# Fitting an antibody to a BON domain protein

How can a binder cover greasy side chains while also satisfying the charges and backbone groups beside them? This site on a BON domain protein from Thalassoglobus poses that problem across helices, a glycine-rich loop and a strand. Burying nonpolar surface generally pays, but polar groups stripped of water need new partners.

Target sequence: MAVLNLLNSPDKVRQPTKLNSAGQQICKSANAILNRQYVLGIQRLECLWENGKLTITGRVPLYYHKQLAQQLIMDANIGGIKLLVNEIEVC

Starting antibody Fv: VH: EVQLVQSGAEVKKPGASVKVSCEASGYDIAIRHTNWVRQATGQGPEWMGWMLPLVGFTGYAQKFQGRVTLTGDTSISTAYMELSSLRSEDTAVYYCARFISNTGTRFIRAFGLWGRGTLVTVSS VL: DIVMTQSPSILSASVGDRVTITCRASQTIDDDLAWYQQKPAEAPKLLIYKASTLQSGVPSRFSGSGSGTEFTLTISSLQPDDFGIYYCQQYDSDPLNFGQGTKVEIK

Modelled complex:
Amino acid sequence: MAVLNLLNSPDKVRQPTKLNSAGQQICKSANAILNRQYVLGIQRLECLWENGKLTITGRVPLYYHKQLAQQLIMDANIGGIKLLVNEIEVC
Amino acid sequence: EVQLVQSGAEVKKPGASVKVSCEASGYDIAIRHTNWVRQATGQGPEWMGWMLPLVGFTGYAQKFQGRVTLTGDTSISTAYMELSSLRSEDTAVYYCARFISNTGTRFIRAFGLWGRGTLVTVSS
Amino acid sequence: DIVMTQSPSILSASVGDRVTITCRASQTIDDDLAWYQQKPAEAPKLLIYKASTLQSGVPSRFSGSGSGTEFTLTISSLQPDDFGIYYCQQYDSDPLNFGQGTKVEIK
Repeated sequence: MAVLNLLNSPDKVRQPTKLNSAGQQICKSANAILNRQYVLGIQRLECLWENGKLTITGRVPLYYHKQLAQQLIMDANIGGIKLLVNEIEVC
Repeated sequence: EVQLVQSGAEVKKPGASVKVSCEASGYDIAIRHTNWVRQATGQGPEWMGWMLPLVGFTGYAQKFQGRVTLTGDTSISTAYMELSSLRSEDTAVYYCARFISNTGTRFIRAFGLWGRGTLVTVSS
Repeated sequence: DIVMTQSPSILSASVGDRVTITCRASQTIDDDLAWYQQKPAEAPKLLIYKASTLQSGVPSRFSGSGSGTEFTLTISSLQPDDFGIYYCQQYDSDPLNFGQGTKVEIK
């Protein structure tokens, strides 16, 4: 079972010259892609980056939204991502 | 209908720069990578880099790092490739290209859409 | 960088022949491989991606196989429109390298 408390880990050594990591830029790009379409159901989704894997999480009201978010990211084909994991919950 | 329309042939002298344009129609270039691939006569294609206009995210092949600049203007649906400090070995056809779309969860970085190519000739 | 090596460099064949082109990667690329056809004065045309998946609109006489480091493109019955140069391309990692090409020409 993977540990889920990594988000606030103080594993960042102070590195003032590394302002935009590849993971940060990839997640920024993914969020920009999702928000570009002005579809409210997908504007609050979150992206998590792990060594070639991008995970999308959050809640949407319709399966259409889950499918749209996935297709937008797959079509953007953001460099550095090998796999998309769609953990969006439809509720 | 989806297509890429490139600017016309260019003749340049060594040391100059060239800027090739690629106008996309039928899709939103802001949210899709535009790739640049060149091909010298009798040789295989050579990937140069990609750019995502929405956020200005770029990736360059190391061979071209420092000489190539990829940009875009989403208001006119156009991507640009600028190559500086030209040499005779930069004589090639330069293509813009876009990755295919798929419905899976694994990314596919194969080029499904290509411009017709722009011949750039570098000679004295 | 991953080096893609094709064989043969030139393949002479007749209409109706079964032809096979081989592509070798210098390290494993799983199935992250595409095949292209290029005719004179044209851009490359995508035939196959994911090693074996046919691109929409490509005739079924084209097929691909392989994974890891060894890949093949097969044309089951060569047609006049199939003469040209074929390239493999890996997309496992940057740079997105192509092979040097295999010219399929009329015998």

The structures and binding effects below are model predictions, and experiments might disagree. Antibody residues are marked HC (heavy chain) or LC (light chain), unmarked residues belong to the target, and numbering is sequential along each chain. Each variant was made from the baseline, the best design up to that point.

## 1. HC Phe107 to Ile and LC Ser93 to Arg

HC Phe107, in CDR-H3, nestled among Ile73, Met74, Asn77 and Ile81 through Leu84, while LC Ser93 had no lasting contact. It seemed that this pair of mutations was unfavorable to predicted binding.

HC Ile107 reached only Met74, Asn77 and Ile81, HC Arg109 lost its hydrogen bonds, and LC Arg93 found no partner. The smaller side chain probably underfilled the pocket, although neither mutation was tested alone.

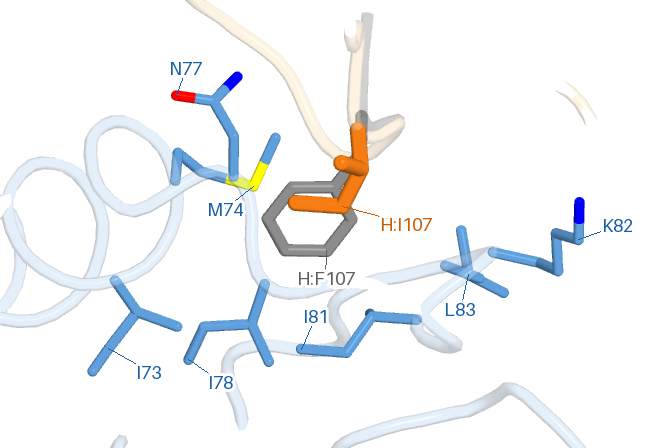
HC Phe107 to Ile, with the old side chain gray, the new one orange, and target residues including Ile73, Met74 and Ile81 blue. The close-ups each come from a single predicted structure, whose polar contacts are dashed; the text counts only contacts that most of the models share.

## 2. HC Phe57 to Tyr and HC Phe107 to Ile

The same pocket mutation was paired with one in CDR-H2, where HC Phe57 touched Gln25, Ile26 and Ile78. Next to the baseline, this variant was predicted to bind worse.

HC Tyr57 touched only Gln25, and HC Ile107 again covered less of the pocket. The shared isoleucine was the likelier culprit.

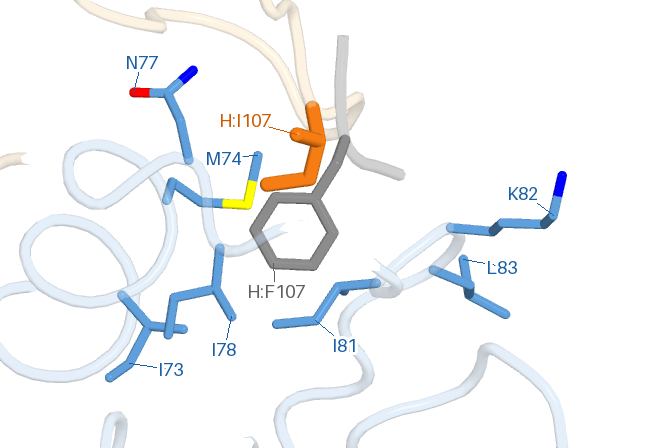
HC Phe107 to Ile beside Met74, Asn77 and Ile81.

## 3. HC Pro53 to Leu

HC Pro53, in CDR-H2, made no persistent contact with the target. The leucine variant was expected to bind more tightly, and it became the baseline.

Leucine made no such contact either, so the contacts did not explain the gain. Removing proline's backbone constraint may have let the loop settle.

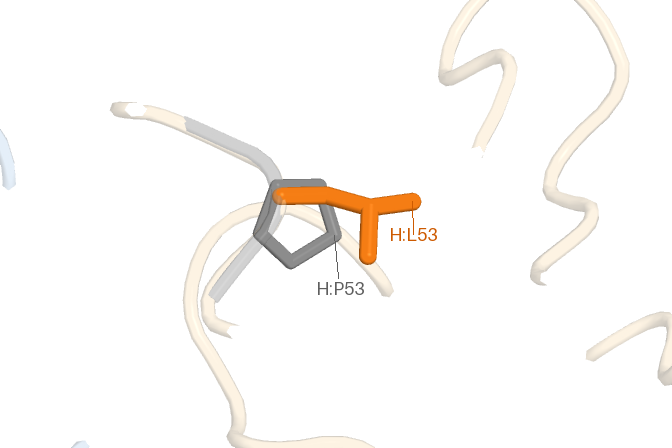
HC Pro53 to Leu, with the old binder laid onto the new pose and no target residue near enough to draw.

## 4. HC Phe99 to Leu

HC Phe99, in CDR-H3, rested against Asn77. Leucine seemed inconsequential for predicted binding and was not kept.

It still met Asn77, suggesting that this contact did not require a ring. Hydrogen bonds from HC His33 to Ala76 and HC Asn102 to Gln71 disappeared without evident cost.

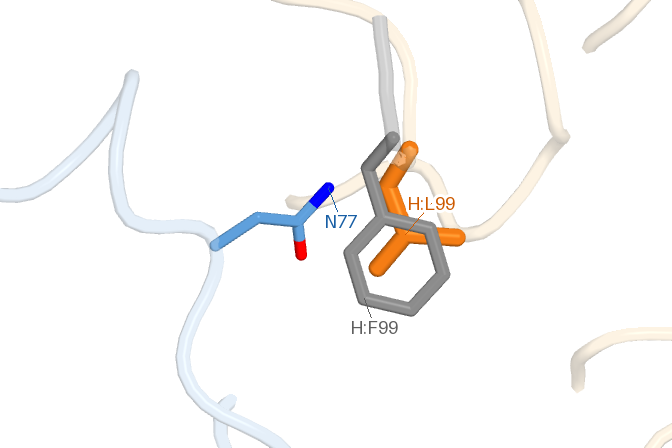
HC Phe99 to Leu beside Asn77.

## 5. HC Leu52 to Phe

HC Leu52, in CDR-H2, only grazed the helical residues Ser29 and Ile33. Compared with the baseline, the phenylalanine variant bound worse in the model.

The ring pressed against both, but the antibody shifted and HC Ile31 lost contact with Arg36. The added bulk probably disturbed the surrounding fit.

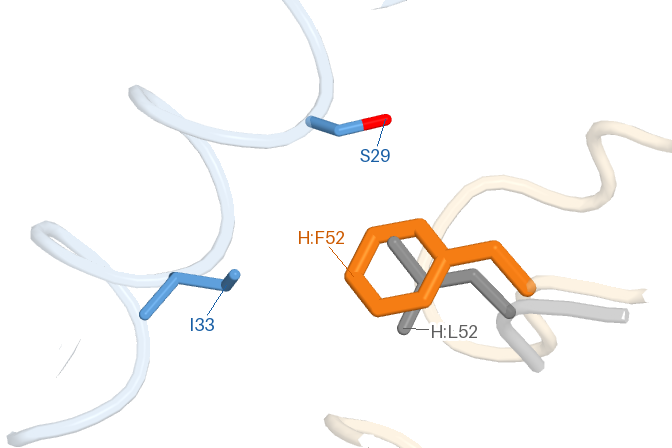
HC Leu52 to Phe beside Ser29 and Ile33.

## 6. HC Asp28 to Thr and HC Arg109 to Thr

HC Asp28, in CDR-H1, formed a salt bridge with Arg36. HC Arg109, in CDR-H3, hydrogen-bonded to Asn77 and the backbones of Ile78 and Ile81. The variant was expected to bind far less tightly than the baseline.

No reliable binding arrangement emerged. Short, neutral threonine presumably replaced neither charged group, but the damage could not be apportioned.

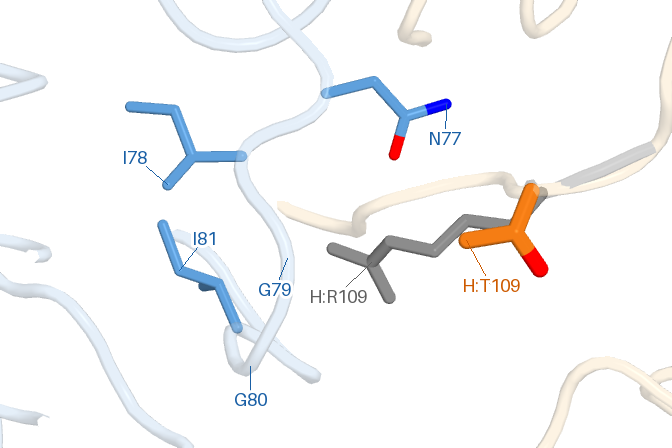
HC Arg109 to Thr, laid onto the earlier pose, beside Asn77 through Ile81.

## 7. HC Ala30 to Tyr

HC Ala30, in CDR-H1, lay just within reach of Arg36. Placed in the baseline, tyrosine appeared unfavorable to modelled binding.

It leaned against Arg36, and the pose moved. As at HC position 52, a larger residue may have gained local contact at the expense of overall fit.

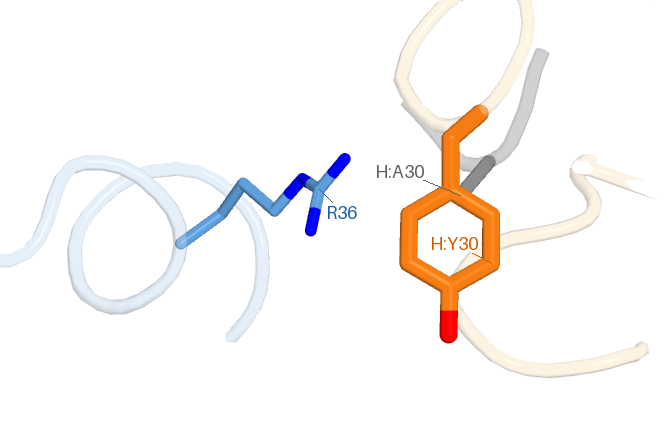
HC Ala30 to Tyr beside Arg36.

## 8. HC Asn102 to Arg and HC Phe107 to Leu

In CDR-H3, the backbone of HC Asn102 hydrogen-bonded to Gln71, while HC Phe107 filled its pocket between helix and strand. Next to the baseline, the variant was predicted to bind far worse.

The antibody could not be placed with confidence. Losing the ring was a plausible cause, though the new arginine may have contributed.

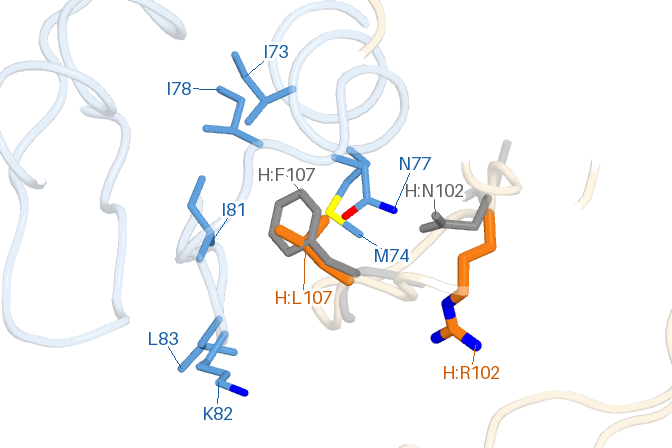
HC Phe107 to Leu and HC Asn102 to Arg, with Ile73, Met74 and Ile81 among the target residues shown.

## 9. HC Phe107 to Trp

Here HC Phe107, whose contacts stretched from Ile73 across to Leu84, was changed alone. The tryptophan variant was expected to bind far less tightly than the baseline.

The larger ring lost Leu83 and Leu84, and HC Arg109 lost its bond to Asn77. Together with the isoleucine and leucine variants, this suggested a pocket that selected for shape as well as hydrophobicity.

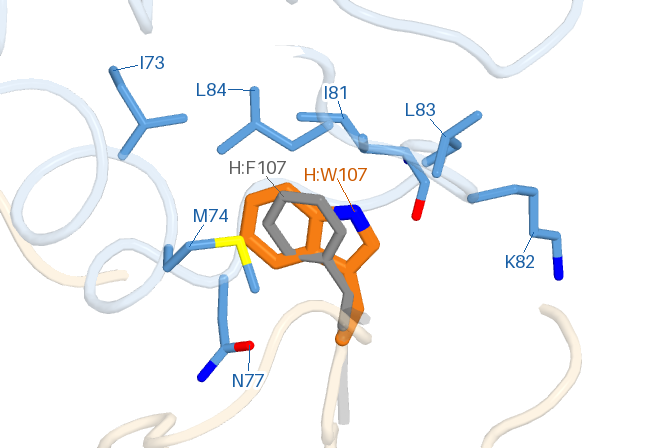
HC Phe107 to Trp beside Ile73, Met74, Asn77 and Ile81 through Leu84.

## 10. HC Ile31 to Val and LC Asp32 to Glu

HC Ile31, in CDR-H1, touched Ile33 and Arg36, while LC Asp32, in CDR-L1, scarcely reached Lys82. The pair seemed favorable to predicted binding, and both mutations were carried forward.

Valine kept the same partners, and glutamate formed a salt bridge with Lys82. Its extra methylene probably supplied the reach, but neither mutation could be credited alone.

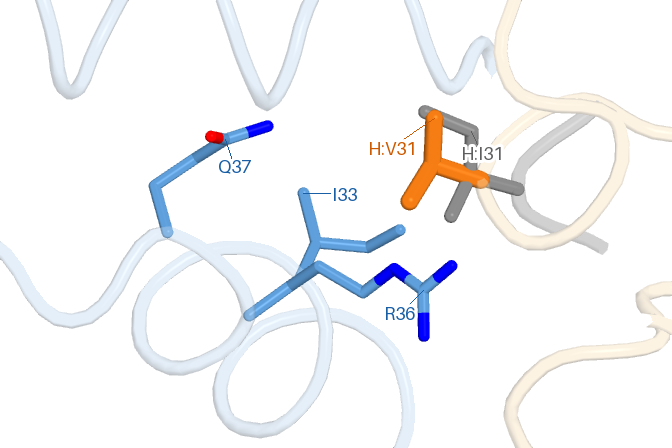
HC Ile31 to Val beside Ile33, Arg36 and Gln37.

## 11. HC Arg109 to Ser

HC Arg109 still bonded to Asn77 and the backbones of Ile78 and Ile81. Against the new baseline, the serine variant was computed to bind worse.

Serine held no stable contact. The target loop's carbonyls probably needed arginine's length and hydrogen-bond donors.

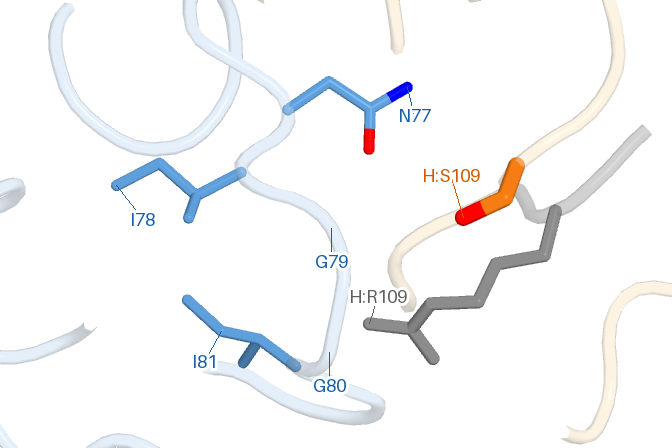
HC Arg109 to Ser beside Asn77 through Ile81.

## 12. HC Phe57 to Tyr

In this baseline, HC Phe57 lay against Gln25 and Lys28. The tyrosine variant was expected to bind more tightly, and it became the baseline.

Tyrosine contacted Gln25, Ile26, Ile78 and Gly79, and hydrogen-bonded to the Gly79 backbone, presumably through its hydroxyl. That bond was absent in variant 2, where the accompanying isoleucine or the earlier background may have hidden the benefit.

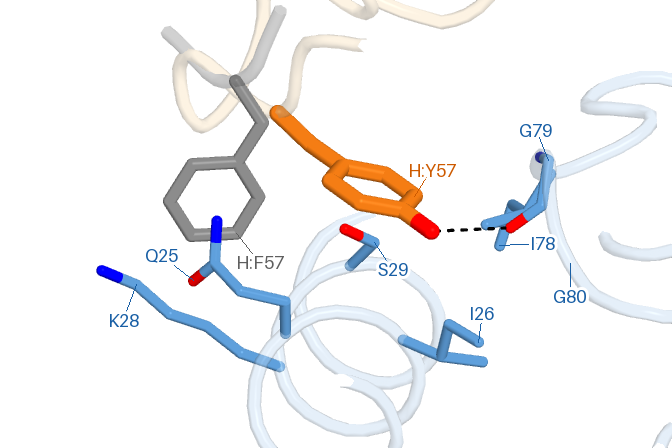
HC Phe57 to Tyr beside Gln25, Ile26, Ile78 and Gly79.

## 13. HC Leu54 to Ile

HC Leu54, in CDR-H2, covered Ala32, Ile33 and Arg36. Its isomer appeared unfavorable to computed binding.

Isoleucine kept those partners, but HC His33 and HC Trp50 lost their contacts with Gly79, and HC Tyr57 lost Ile26. Branching nearer the backbone may have nudged these neighbors out of place.

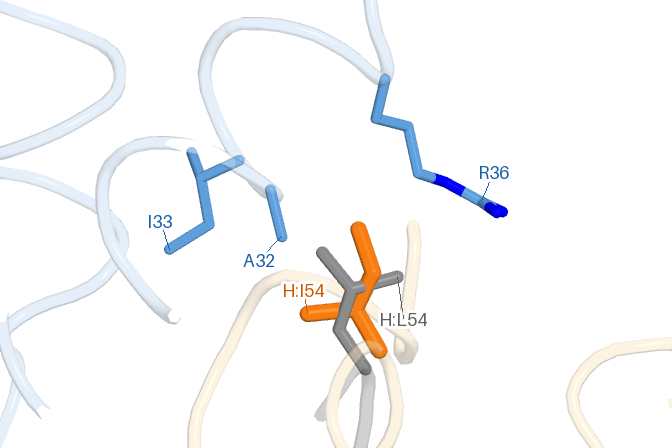
HC Leu54 to Ile beside Ala32, Ile33 and Arg36.

## 14. HC Asp28 to Met and HC Phe107 to Leu

HC Asp28 paired with Arg36, and HC Phe107 occupied the pocket by Met74 and Ile81. Next to the baseline, this variant was predicted to bind far worse.

The model found no dependable pose. Removing the charge, the ring or both could have been responsible.

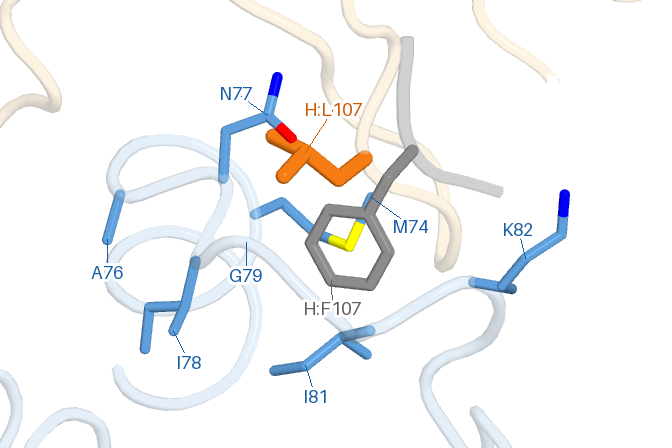
HC Phe107 to Leu, laid onto the earlier pose, near Met74, Asn77 and Ile81.

## 15. HC Ser101 to Gly

HC Ser101, in CDR-H3, brushed Asp75. The glycine variant was expected to bind about as well as the baseline, which stayed unchanged.

Glycine had no lasting contact. HC His33 gained a bond to the Asn77 backbone, while HC Thr105 stopped packing against Leu84. The serine side chain probably contributed little.

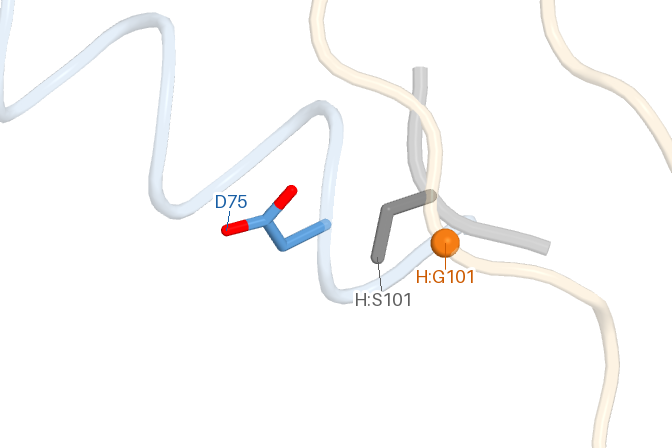
HC Ser101 to Gly beside Asp75.

## What this target wants from a binder

The best design was variant 12, combining HC Ile31 to Val, HC Pro53 to Leu, HC Phe57 to Tyr and LC Asp32 to Glu. It was predicted to bind far better than the starting antibody, with a confidently modelled interface.

Final sequence: VH: EVQLVQSGAEVKKPGASVKVSCEASGYDIAVRHTNWVRQATGQGPEWMGWMLLLVGYTGYAQKFQGRVTLTGDTSISTAYMELSSLRSEDTAVYYCARFISNTGTRFIRAFGLWGRGTLVTVSS VL: DIVMTQSPSILSASVGDRVTITCRASQTIDDELAWYQQKPAEAPKLLIYKASTLQSGVPSRFSGSGSGTEFTLTISSLQPDDFGIYYCQQYDSDPLNFGQGTKVEIK

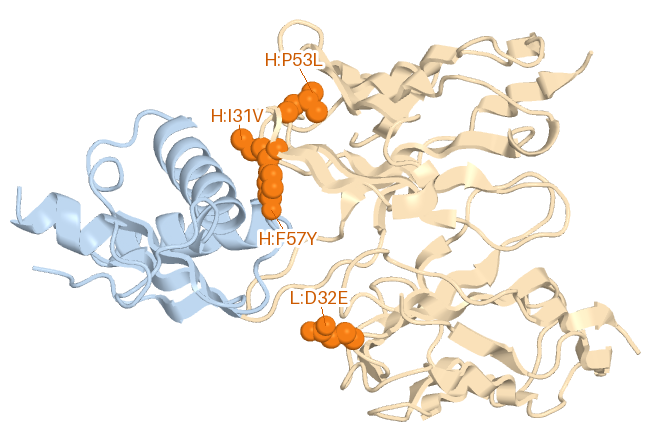
The final complex, with the target pale blue, the binder pale orange and the mutated side chains as orange spheres.

The predictions favored phenylalanine at HC 107 for the pocket between helix and strand, and a long hydrogen-bond donor, arginine, at HC 109 for the adjoining loop. They also favored tyrosine at HC 57 to reach the Gly79 backbone, leucine at HC 54 against the helix, and leucine over proline at HC 53. The best design matched charges too, pairing HC Asp28 with Arg36, HC Arg32 with Asp75, and LC Glu32 and LC Asp92 with Lys82, although none of these pairs was tested alone.

The predictions argued against resizing the HC 107 side chain, shortening HC Arg109, placing isoleucine at HC 54, or crowding the helix with aromatic rings at HC 30 and HC 52.